A binder at this site has to cover hydrophobic, largely aromatic side chains while also accommodating the acidic and basic groups beside them. Burying the former is generally favorable, whereas burying a charge without a partner is costly. The target is a DUF6879 domain-containing protein, and the binder is a 64-residue minibinder. Every structure here, and every gain, loss or neutral effect, is computed rather than measured.

Target sequence: MNISPAEFEKLFSTFRREAFRLETLDDYSGSSDAEMIRAFLAGEPQPDNYNQEWSDEVRENIDAGKRMYRVHIISRPMTDYLRFELGWGYQKNAKAGEEFFILDTTNQPNPLEGVPDFWMFDESSVVSMNYAEGGKFLGAESHISPAEWLERRDVALSRAVPFADWWEQYGEV

Starting binder: MKKRVSVPFKFPSSNPLDFPIVFKRIVKEASEKYGVEDVEEWFLENLEYEGGTWYVELVKEEEE

The predicted pose of the binder on its target:
């Protein structure tokens, strides 16, 4: 069922324990700030307020004892977009307490092929995110039963490694 | 009949729809500046980025 921005925001503002996100694309530039991507690729310094609103939201939730965590399914070599997202965005968000994990599919089959991006709140409220190729956001759908999405989360986590460990090995930008 | 509103905003993140709080900001701008009421009845139809500004097209189904 299609979900409105207001309904989606309500789920995010009312979760009590945890928020999980699966990210499945190597390129979200179709829904991203093209000027920030250009600045990153040009070697310009990251703005002091980059991603600050999200970082503040993360910190507030973490200070309240909640968990926010993501698995990103990627393949190497990294796209320019991934270099940007992981090099700027993940670094800043991790300092606020968001946990990031990488499921690297370069040398293994993708165990979640065909699964869309999704958010899951409190292991019960699920919103899938629809993207076109190239990362243009097309809309979101809520799901009544969390059961298959819980399995997908568990598979993703079982195959993923902490971002910091992954970045230490592969994160040349 | 569908009603449409285009809402411009500046999003301080690399992926504006990857972070759920963007929807809070979209809803707030739509209601405060563009006359959107009954915000839960409005759905995202399109998202465009141009010149440092996001443009979000919201749509509501109405019988007329």
């Amino acid at each position: 069922m299609n979900i409105s921005p207001a309904e989606f925001e309500k789920l995010f503002s009312t979760f009590r324990r945890e928020a999980f996100r699966l990210e499945t694309l190597d390129d979200y530039s179709g829904s991203s700030d093209a000027e920030m991507i250009r600045a990153f690729l040009a070697g310009e310094p990251q703005p002091d307020n980059y991603n600050q609103e999200w970082s503040d939201e993360v910190r507030e939730n973490i200070d309240a004892g909640k968990r926010m965590y993501r698995v990103h399914i990627i393949s190497r070599p990294m796209t320019d977009y991934l270099r940007f997202e992981l090099g700027w965005g993940y670094q800043k968000n991790a300092k606020a307490g968001e946990e990031f994990f990488i499921l690297d599919t370069t040398n293994q089959p993708n165990p979640l092929e065909g699964v869309p991006d999704f958010w899951m709140f409190d292991e019960s409220s699920v919103v899938s995110m629809n993207y076109a190729e190239g990362g243009k956001f097309l809309g979101a759908e809520s799901h009544i039963s969390p059961a298959e999405w819980l399995e997908r989360r568990d598979v993703a986590l079982s195959r993923a490694v902490p971002f910091a460990d992954w970045w230490e090995q592969y994160g040349e930008v | 009949m569908k009603k449409r509103v285009s809402v411009p905003f500046k999003f301080p993140s690399s992926n504006p729809l990857d972070f759920p709080i963007v929807f809070k900001r979209i809803v707030k701008e739509a209601s405060e500046k563009y006359g959107v009421e009954d915000v839960e009845e409005w759905f995202l139809e399109n998202l465009e980025y141009e010149g440092g500004t996001w443009y979000v097209e919201l749509v509501k189904e109405e019988e007329e």

Each mutant is compared with the parent sequence, meaning the best design up to that point.

## Mutant 1: D18G

Predicted affinity after D18G is about unchanged. Binder Asp18, in the loop before the first helix, forms a salt bridge with target Arg21 but also sits near the target's Glu23 and Glu85. Glycine only grazes target Asn51 and Trp54, so the lost attraction and the relieved repulsion may roughly cancel. Asp18 stays.

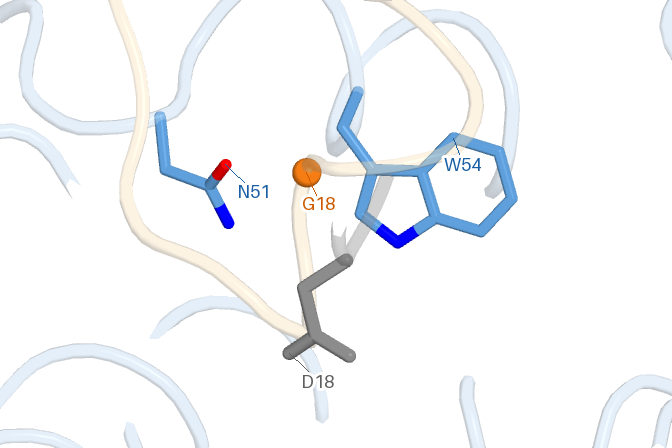
D18G beside target Asn51 and Trp54, with the old side chain in gray, the new residue in orange and the target's residues in blue. The close-ups each come from a single predicted structure, whose polar contacts are dashed; a bond that most other predictions lack is treated as absent in the text.

## Mutant 2: N46G

With N46G, modelled binding deteriorates relative to the parent sequence. Asn46, on the binder's second strand, hydrogen-bonds to target Lys136, while glycine merely brushes target Phe137 and Leu138. The cost could come from the missing bond or from glycine loosening the strand. The mutation is dropped.

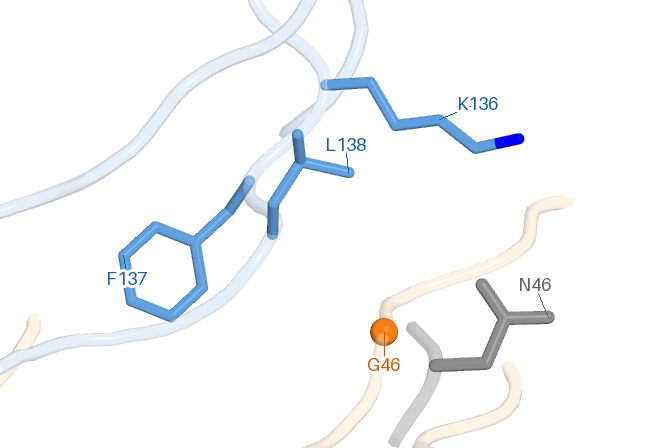
N46G with target Lys136, Phe137 and Leu138.

## Mutant 3: W42Y and L58Y

Together, W42Y and L58Y are predicted to be highly detrimental to binding. The binder's Trp42, in a loop, and Leu58, on the third strand, have only glancing contact with target Pro5, yet the mutant cannot be placed reliably on the target. Disturbed packing within the binder is one possible cause. Neither mutation is kept.

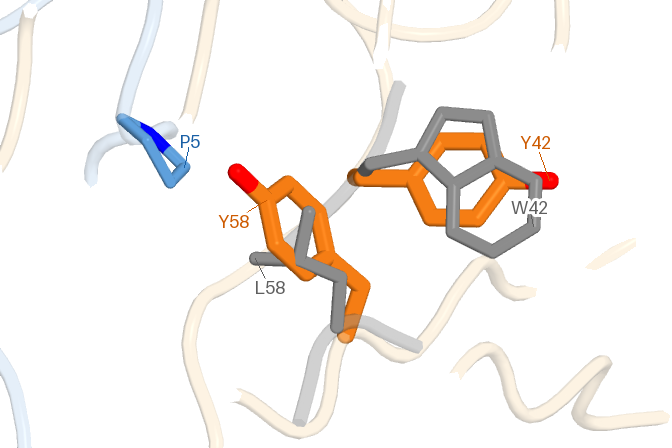
W42Y and L58Y near target Pro5.

## Mutant 4: D18E and F19R

The pair D18E and F19R is a setback for predicted binding. Binder Asp18 loses its salt bridge to target Arg21, and Phe19, on the binder's first helix, gives up its packing against target Trp54. Neither replacement finds a lasting partner, suggesting that these long, charged side chains fit poorly here in combination. Both are discarded.

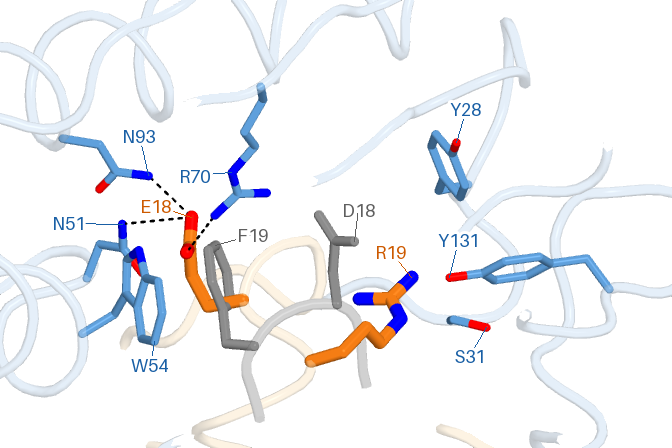
D18E and F19R among target residues including Trp54, Arg70 and Tyr131.

## Mutant 5: S13L and K24N

Introducing S13L and K24N is expected to lower binding. In the binder's loop, Leu13 reaches target Met36, Pro47 and Asn49, where serine makes little contact. On its helix, Asn24 rests against target Glu9 as lysine does, but without the complementary charge. Binder Pro20 also loses target Trp119. Such losses may outweigh the added packing, and the parent sequence stands.

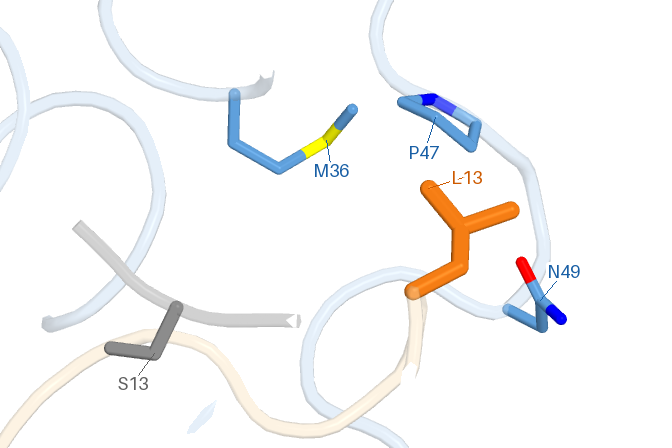
S13L with target Met36, Pro47 and Asn49.

## Mutant 6: R25H

Modelling suggests that with R25H the binder gains affinity. Its helix residue Arg25 forms a salt bridge with target Glu53, whereas histidine both hydrogen-bonds to that glutamate and packs against it. The compact ring may let the helix seat better, since binder Phe23 now meets target Glu9 and binder Ile26 meets target Pro5. The bond from binder Asn46 to target Lys136 disappears, so it seems dispensable here. R25H is carried forward.

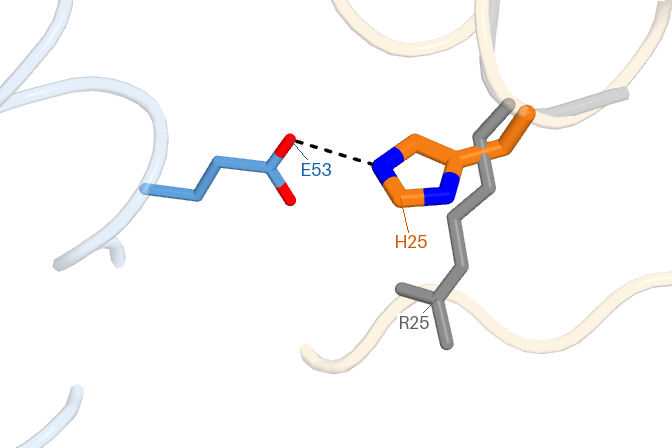
R25H beside target Glu53.

## Mutant 7: P12V and L17A

After P12V and L17A, computed affinity is much the same. Binder position 12 hardly engages the target with either side chain. Further along the loop, Ala17 gives up leucine's packing on target Phe137, but the binder shifts and its Phe19 takes up that contact, which may compensate. Neither mutation is adopted.

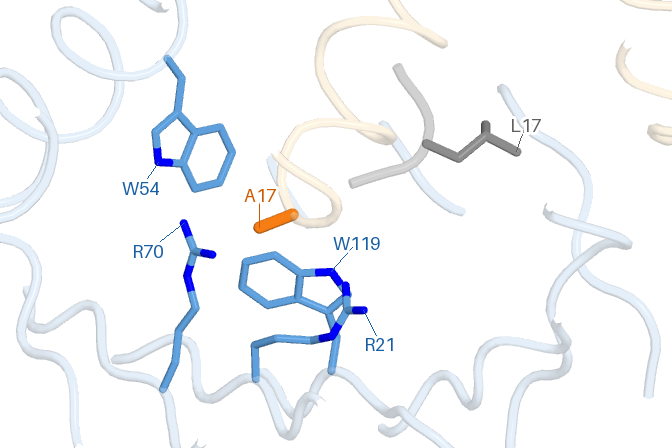
L17A with target Arg21, Trp54, Arg70 and Trp119.

## Mutant 8: F23T and L47A

For F23T with L47A, predicted binding deteriorates sharply. The binder's helix residue Phe23 covers target Pro5, Phe8 and Glu9, and its strand residue Leu47 lies against target Phe137. With both shortened, no dependable bound arrangement emerges. Lost hydrophobic contact is a likely reason, though the two effects cannot be separated. The pair is rejected.

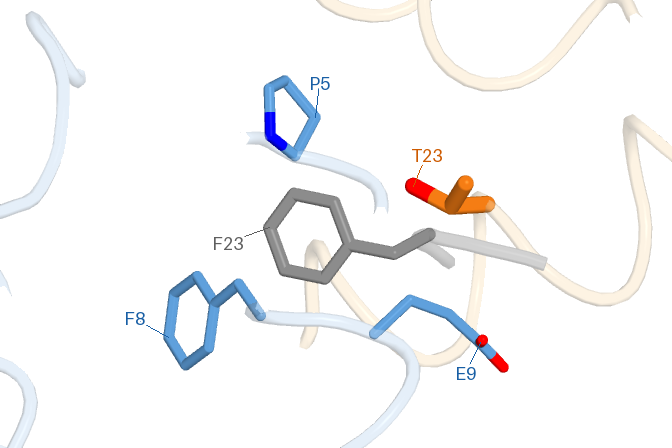
F23T with target Pro5, Phe8 and Glu9.

## Mutant 9: L44S

Applied to this binder, L44S is predicted to be strongly detrimental. Leu44, on the second strand, packs against target Pro5 and Phe137 and shares a backbone hydrogen bond with target Ile3. Serine keeps only faint contacts, and the binder shifts. This lone mutation suggests that the position needs nonpolar bulk that a small hydroxyl side chain cannot supply. Leucine is retained.

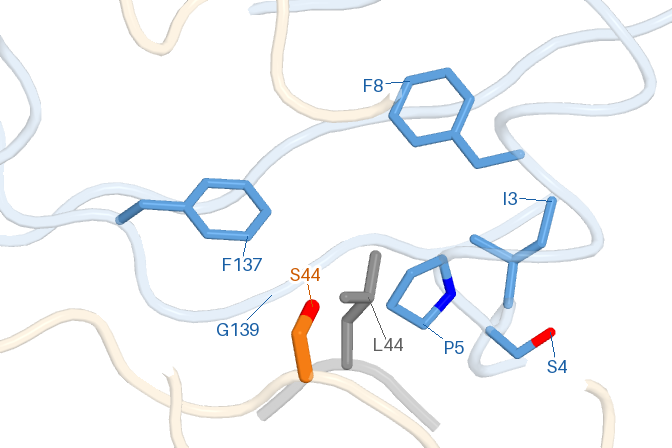
L44S among target residues including Ile3, Pro5 and Phe137.

## Mutant 10: P16R and Y49F

Introduced together, P16R and Y49F are an improvement for modelled binding. In the binder's loop, Pro16 only skims target Ser31, while arginine forms salt bridges with target Glu23 and Glu85 and lies against target Tyr28. These contacts plausibly outweigh repulsion from the target's nearby Arg21 and Arg70.

On the binder's second strand, Phe49 lacks tyrosine's hydroxyl and loses both the hydrogen bond and the packing with target Asp33. The binder also repositions. Arginine looks the likelier contributor, but neither mutation is tested alone. Both join R25H in the parent sequence.

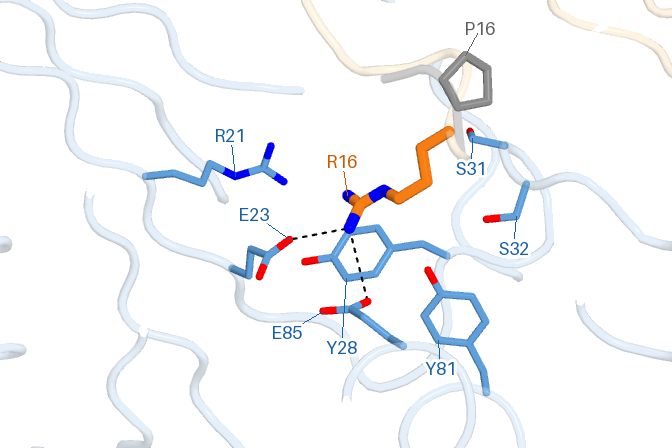
P16R among target residues including Arg21, Glu23, Tyr28 and Glu85.

## Mutant 11: F11L and F23L

Expected affinity after F11L and F23L is essentially unchanged. Binder Leu11 loses the loop's packing on target Ser32 and Asp33. Binder Leu23 no longer reaches target Phe137 but still covers target Pro5, Phe8 and Glu9, so a medium-sized hydrophobic side chain appears sufficient there. Both phenylalanines stay.

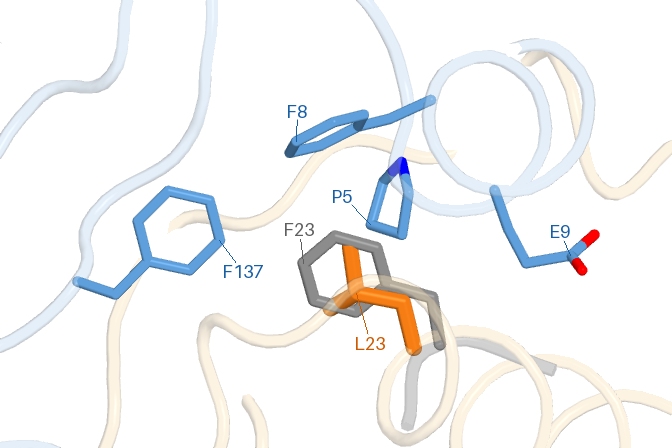
F23L with target Pro5, Phe8, Glu9 and Phe137.

## Mutant 12: F43L and L47R

With F43L and L47R, computed binding falls far below that of the parent sequence. Both lie on the binder's second strand. Leu43 keeps target Ile3 and Ser4 but loses Asn2, while binder Arg47 preserves packing on target Phe137 and adds hydrogen bonds to the backbone there. These contacts do not explain so large a loss, though partly burying a charge could contribute. Neither mutation is kept.

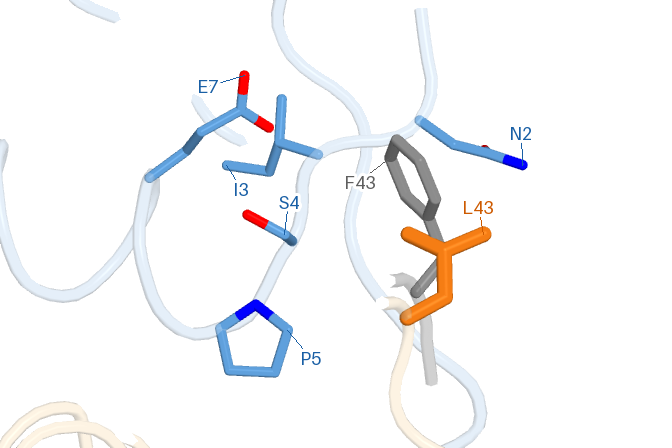
F43L with target residues including Asn2, Ile3 and Ser4.

## Mutant 13: N15A and D18P

The combination of N15A and D18P is predicted to be very harmful to binding. In the binder's loop, Asn15 packs against target Tyr50 and Phe84 and bonds through its backbone to target Asp33 and Asn51; alanine retains almost none of this. Binder Asp18, which now hydrogen-bonds to target Tyr131, becomes a proline resting on target Trp54. The salt bridge from binder Arg16 to target Glu85 also breaks, suggesting a distorted loop. The mutant is set aside.

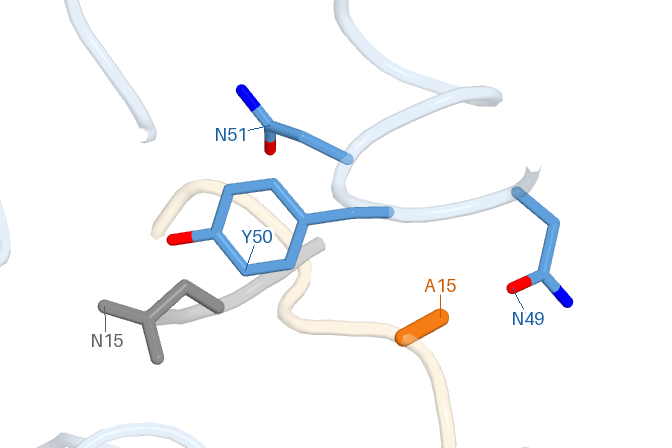
N15A with target Asn49, Tyr50 and Asn51.

## Mutant 14: R16Y and E48L

In this binder, R16Y with E48L is a setback for expected binding. Binder Tyr16 finds packing partners and a hydrogen bond to target Arg70, but cannot replace arginine's salt bridges to target Glu23 and Glu85. On the binder's second strand, Leu48 forfeits glutamate's salt bridge to target Lys136. Lost charge pairing at either position could be responsible, and both mutations are dropped.

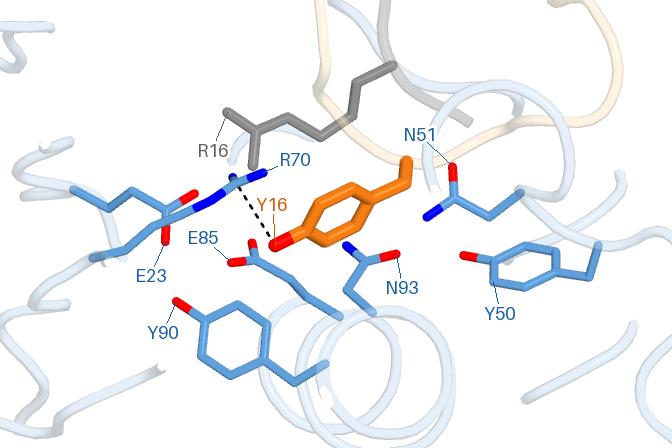
R16Y among target residues including Glu23, Asn51, Arg70 and Glu85.

## Mutant 15: N15R and I21Y

Introducing N15R and I21Y is predicted to lower binding greatly. Binder Arg15 contacts target Asn51 and Trp54 but abandons asparagine's place against target Tyr50 and Phe84. On the binder's helix, Tyr21 keeps isoleucine's contacts with target Glu53 and Trp54 but loses Glu57. Either larger side chain may be hard to accommodate. The parent sequence is unchanged.

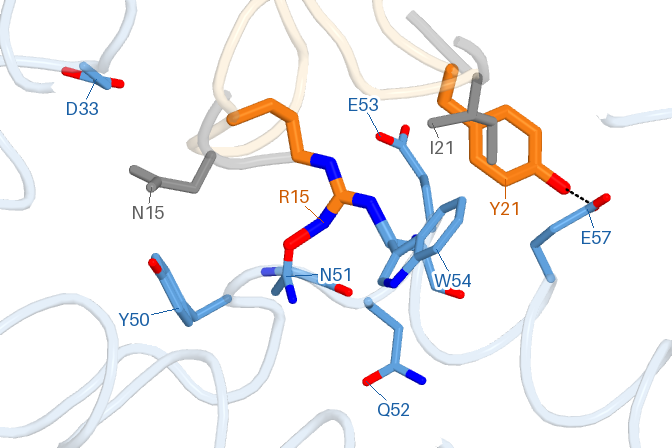
N15R and I21Y with target residues including Tyr50, Asn51, Glu53 and Trp54.

## Mutant 16: F11H and D18W

Modelling indicates that with F11H and D18W the binder loses much of its affinity. In the parent sequence, Phe11 lies on target Ser32 and Asp33, and Asp18 fits against target Ser31, Tyr131 and Phe137. The mutant yields no trustworthy complex, so crowding of the loop by tryptophan is only a conjecture. Both mutations are discarded.

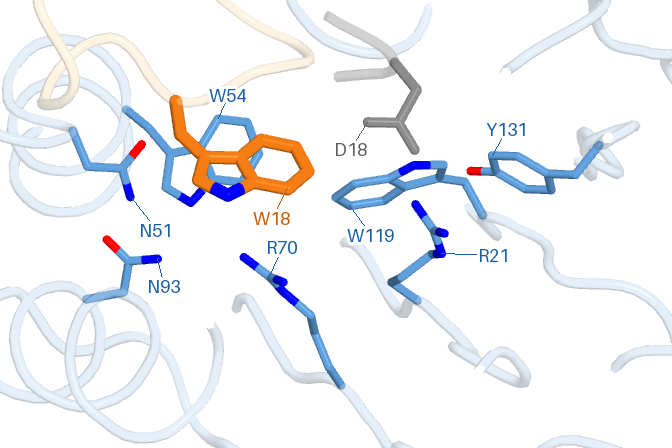
D18W, overlaid on the parent's pose, with target residues including Arg21, Trp54, Arg70 and Tyr131.

## Mutant 17: D18I and F23W

Predicted affinity after D18I and F23W is greatly reduced. Binder Ile18 touches target Trp54 but cannot hydrogen-bond to target Tyr131. Binder Trp23 keeps target Pro5 and Glu9 while losing Phe8 and Phe137, and the whole binder shifts. The bigger ring may fit this patch poorly, or the loop may miss its aspartate. Neither mutation is carried forward.

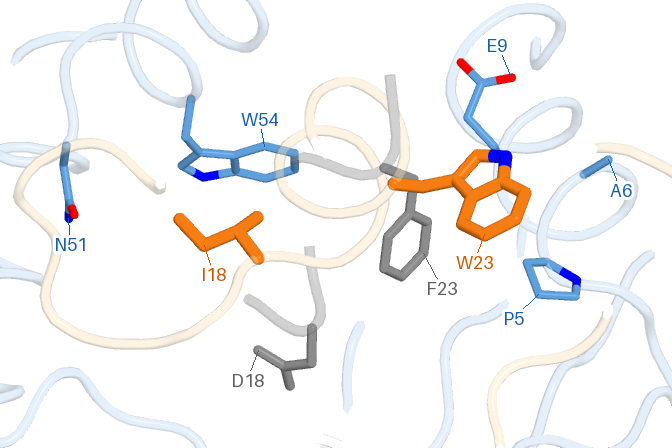
D18I and F23W with target Pro5, Ala6, Glu9, Asn51 and Trp54.

## Mutant 18: S13R and L58Y

For S13R with L58Y, modelled binding deteriorates severely. Binder Arg13 gains contacts with target Pro47 and Asn49 but loses serine's hydrogen bonds to the backbone of target Gln52 and Glu53. Binder Tyr58 packs more fully than leucine on target Pro5. These exchanges hardly account for the size of the drop. L58Y also occurs in mutant 3, which casts suspicion on it without isolating it. The pair is rejected.

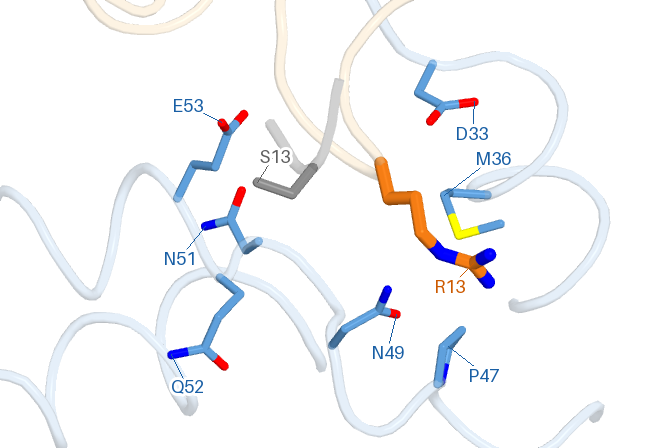
S13R among target residues including Pro47, Asn49, Asn51 and Glu53.

## Mutant 19: F19I and L44F

Applied together, F19I and L44F are predicted to be beneficial for binding. On the binder's helix, Phe19 lies against target Trp54 and Arg70, whereas isoleucine settles among target Phe8, Met129 and Phe137, a more uniformly nonpolar setting. On the binder's second strand, Phe44 keeps leucine's contacts with target Phe137, Leu138 and Gly139 while offering a broader surface. Better burial around target Phe137 may explain the gain, although the loop's contacts also rearrange and neither mutation can be credited alone. Both are kept.

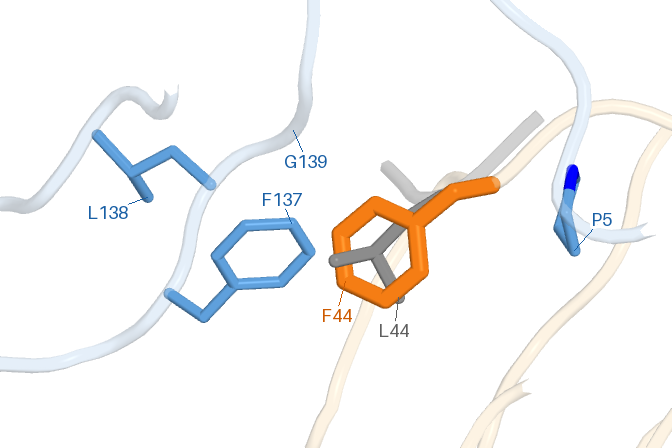
L44F with target Pro5, Phe137, Leu138 and Gly139.

## What the predictions favor

The best design overall is mutant 19, which carries P16R, F19I, R25H, L44F and Y49F. Its interface is modelled with confidence, and it is predicted to bind far better than the starting binder.

Final sequence: MKKRVSVPFKFPSSNRLDIPIVFKHIVKEASEKYGVEDVEEWFFENLEFEGGTWYVELVKEEEE

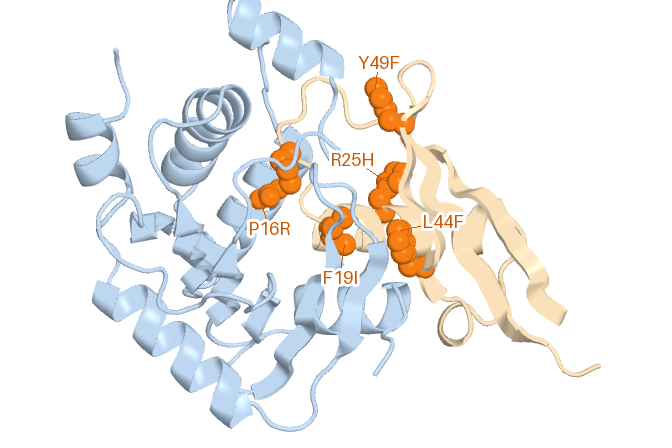
The final complex, with the target in pale blue, the binder in pale orange and the side chains that differ from the start as orange spheres.

The predictions favor well-fitted hydrophobic side chains over the target's Pro5, Phe8 and Phe137. The binder supplies Ile19, Pro20 and Phe23 from its helix and Phe44 from its second strand, with its Phe43 covering the target's N-terminal residues. Leucine also serves at binder positions 23 and 44. Serine at 44 is strongly disfavored, as are the pairs placing threonine or tryptophan at 23.

On the polar side, they favor binder Arg16 reaching target Glu23, and binder Asn15 tucked against target Tyr50, Asn51 and Phe84. Binder Ile21 covers target Trp54. Histidine is preferred to arginine at binder position 25, although its contact with target Glu53 does not persist in the final complex. Binder Asp18 ends up paired with target Arg70; glycine is tolerated there in the starting design, but every pair containing glutamate, proline, tryptophan or isoleucine at that position fares worse.

The predictions also argue against glycine at binder position 46 and, less certainly because they come from paired mutations, against large residues at 13, alanine or arginine at 47, and tyrosine at 58. Several disfavored mutants add contacts, so each new contact has to be weighed against what the binder gives up elsewhere.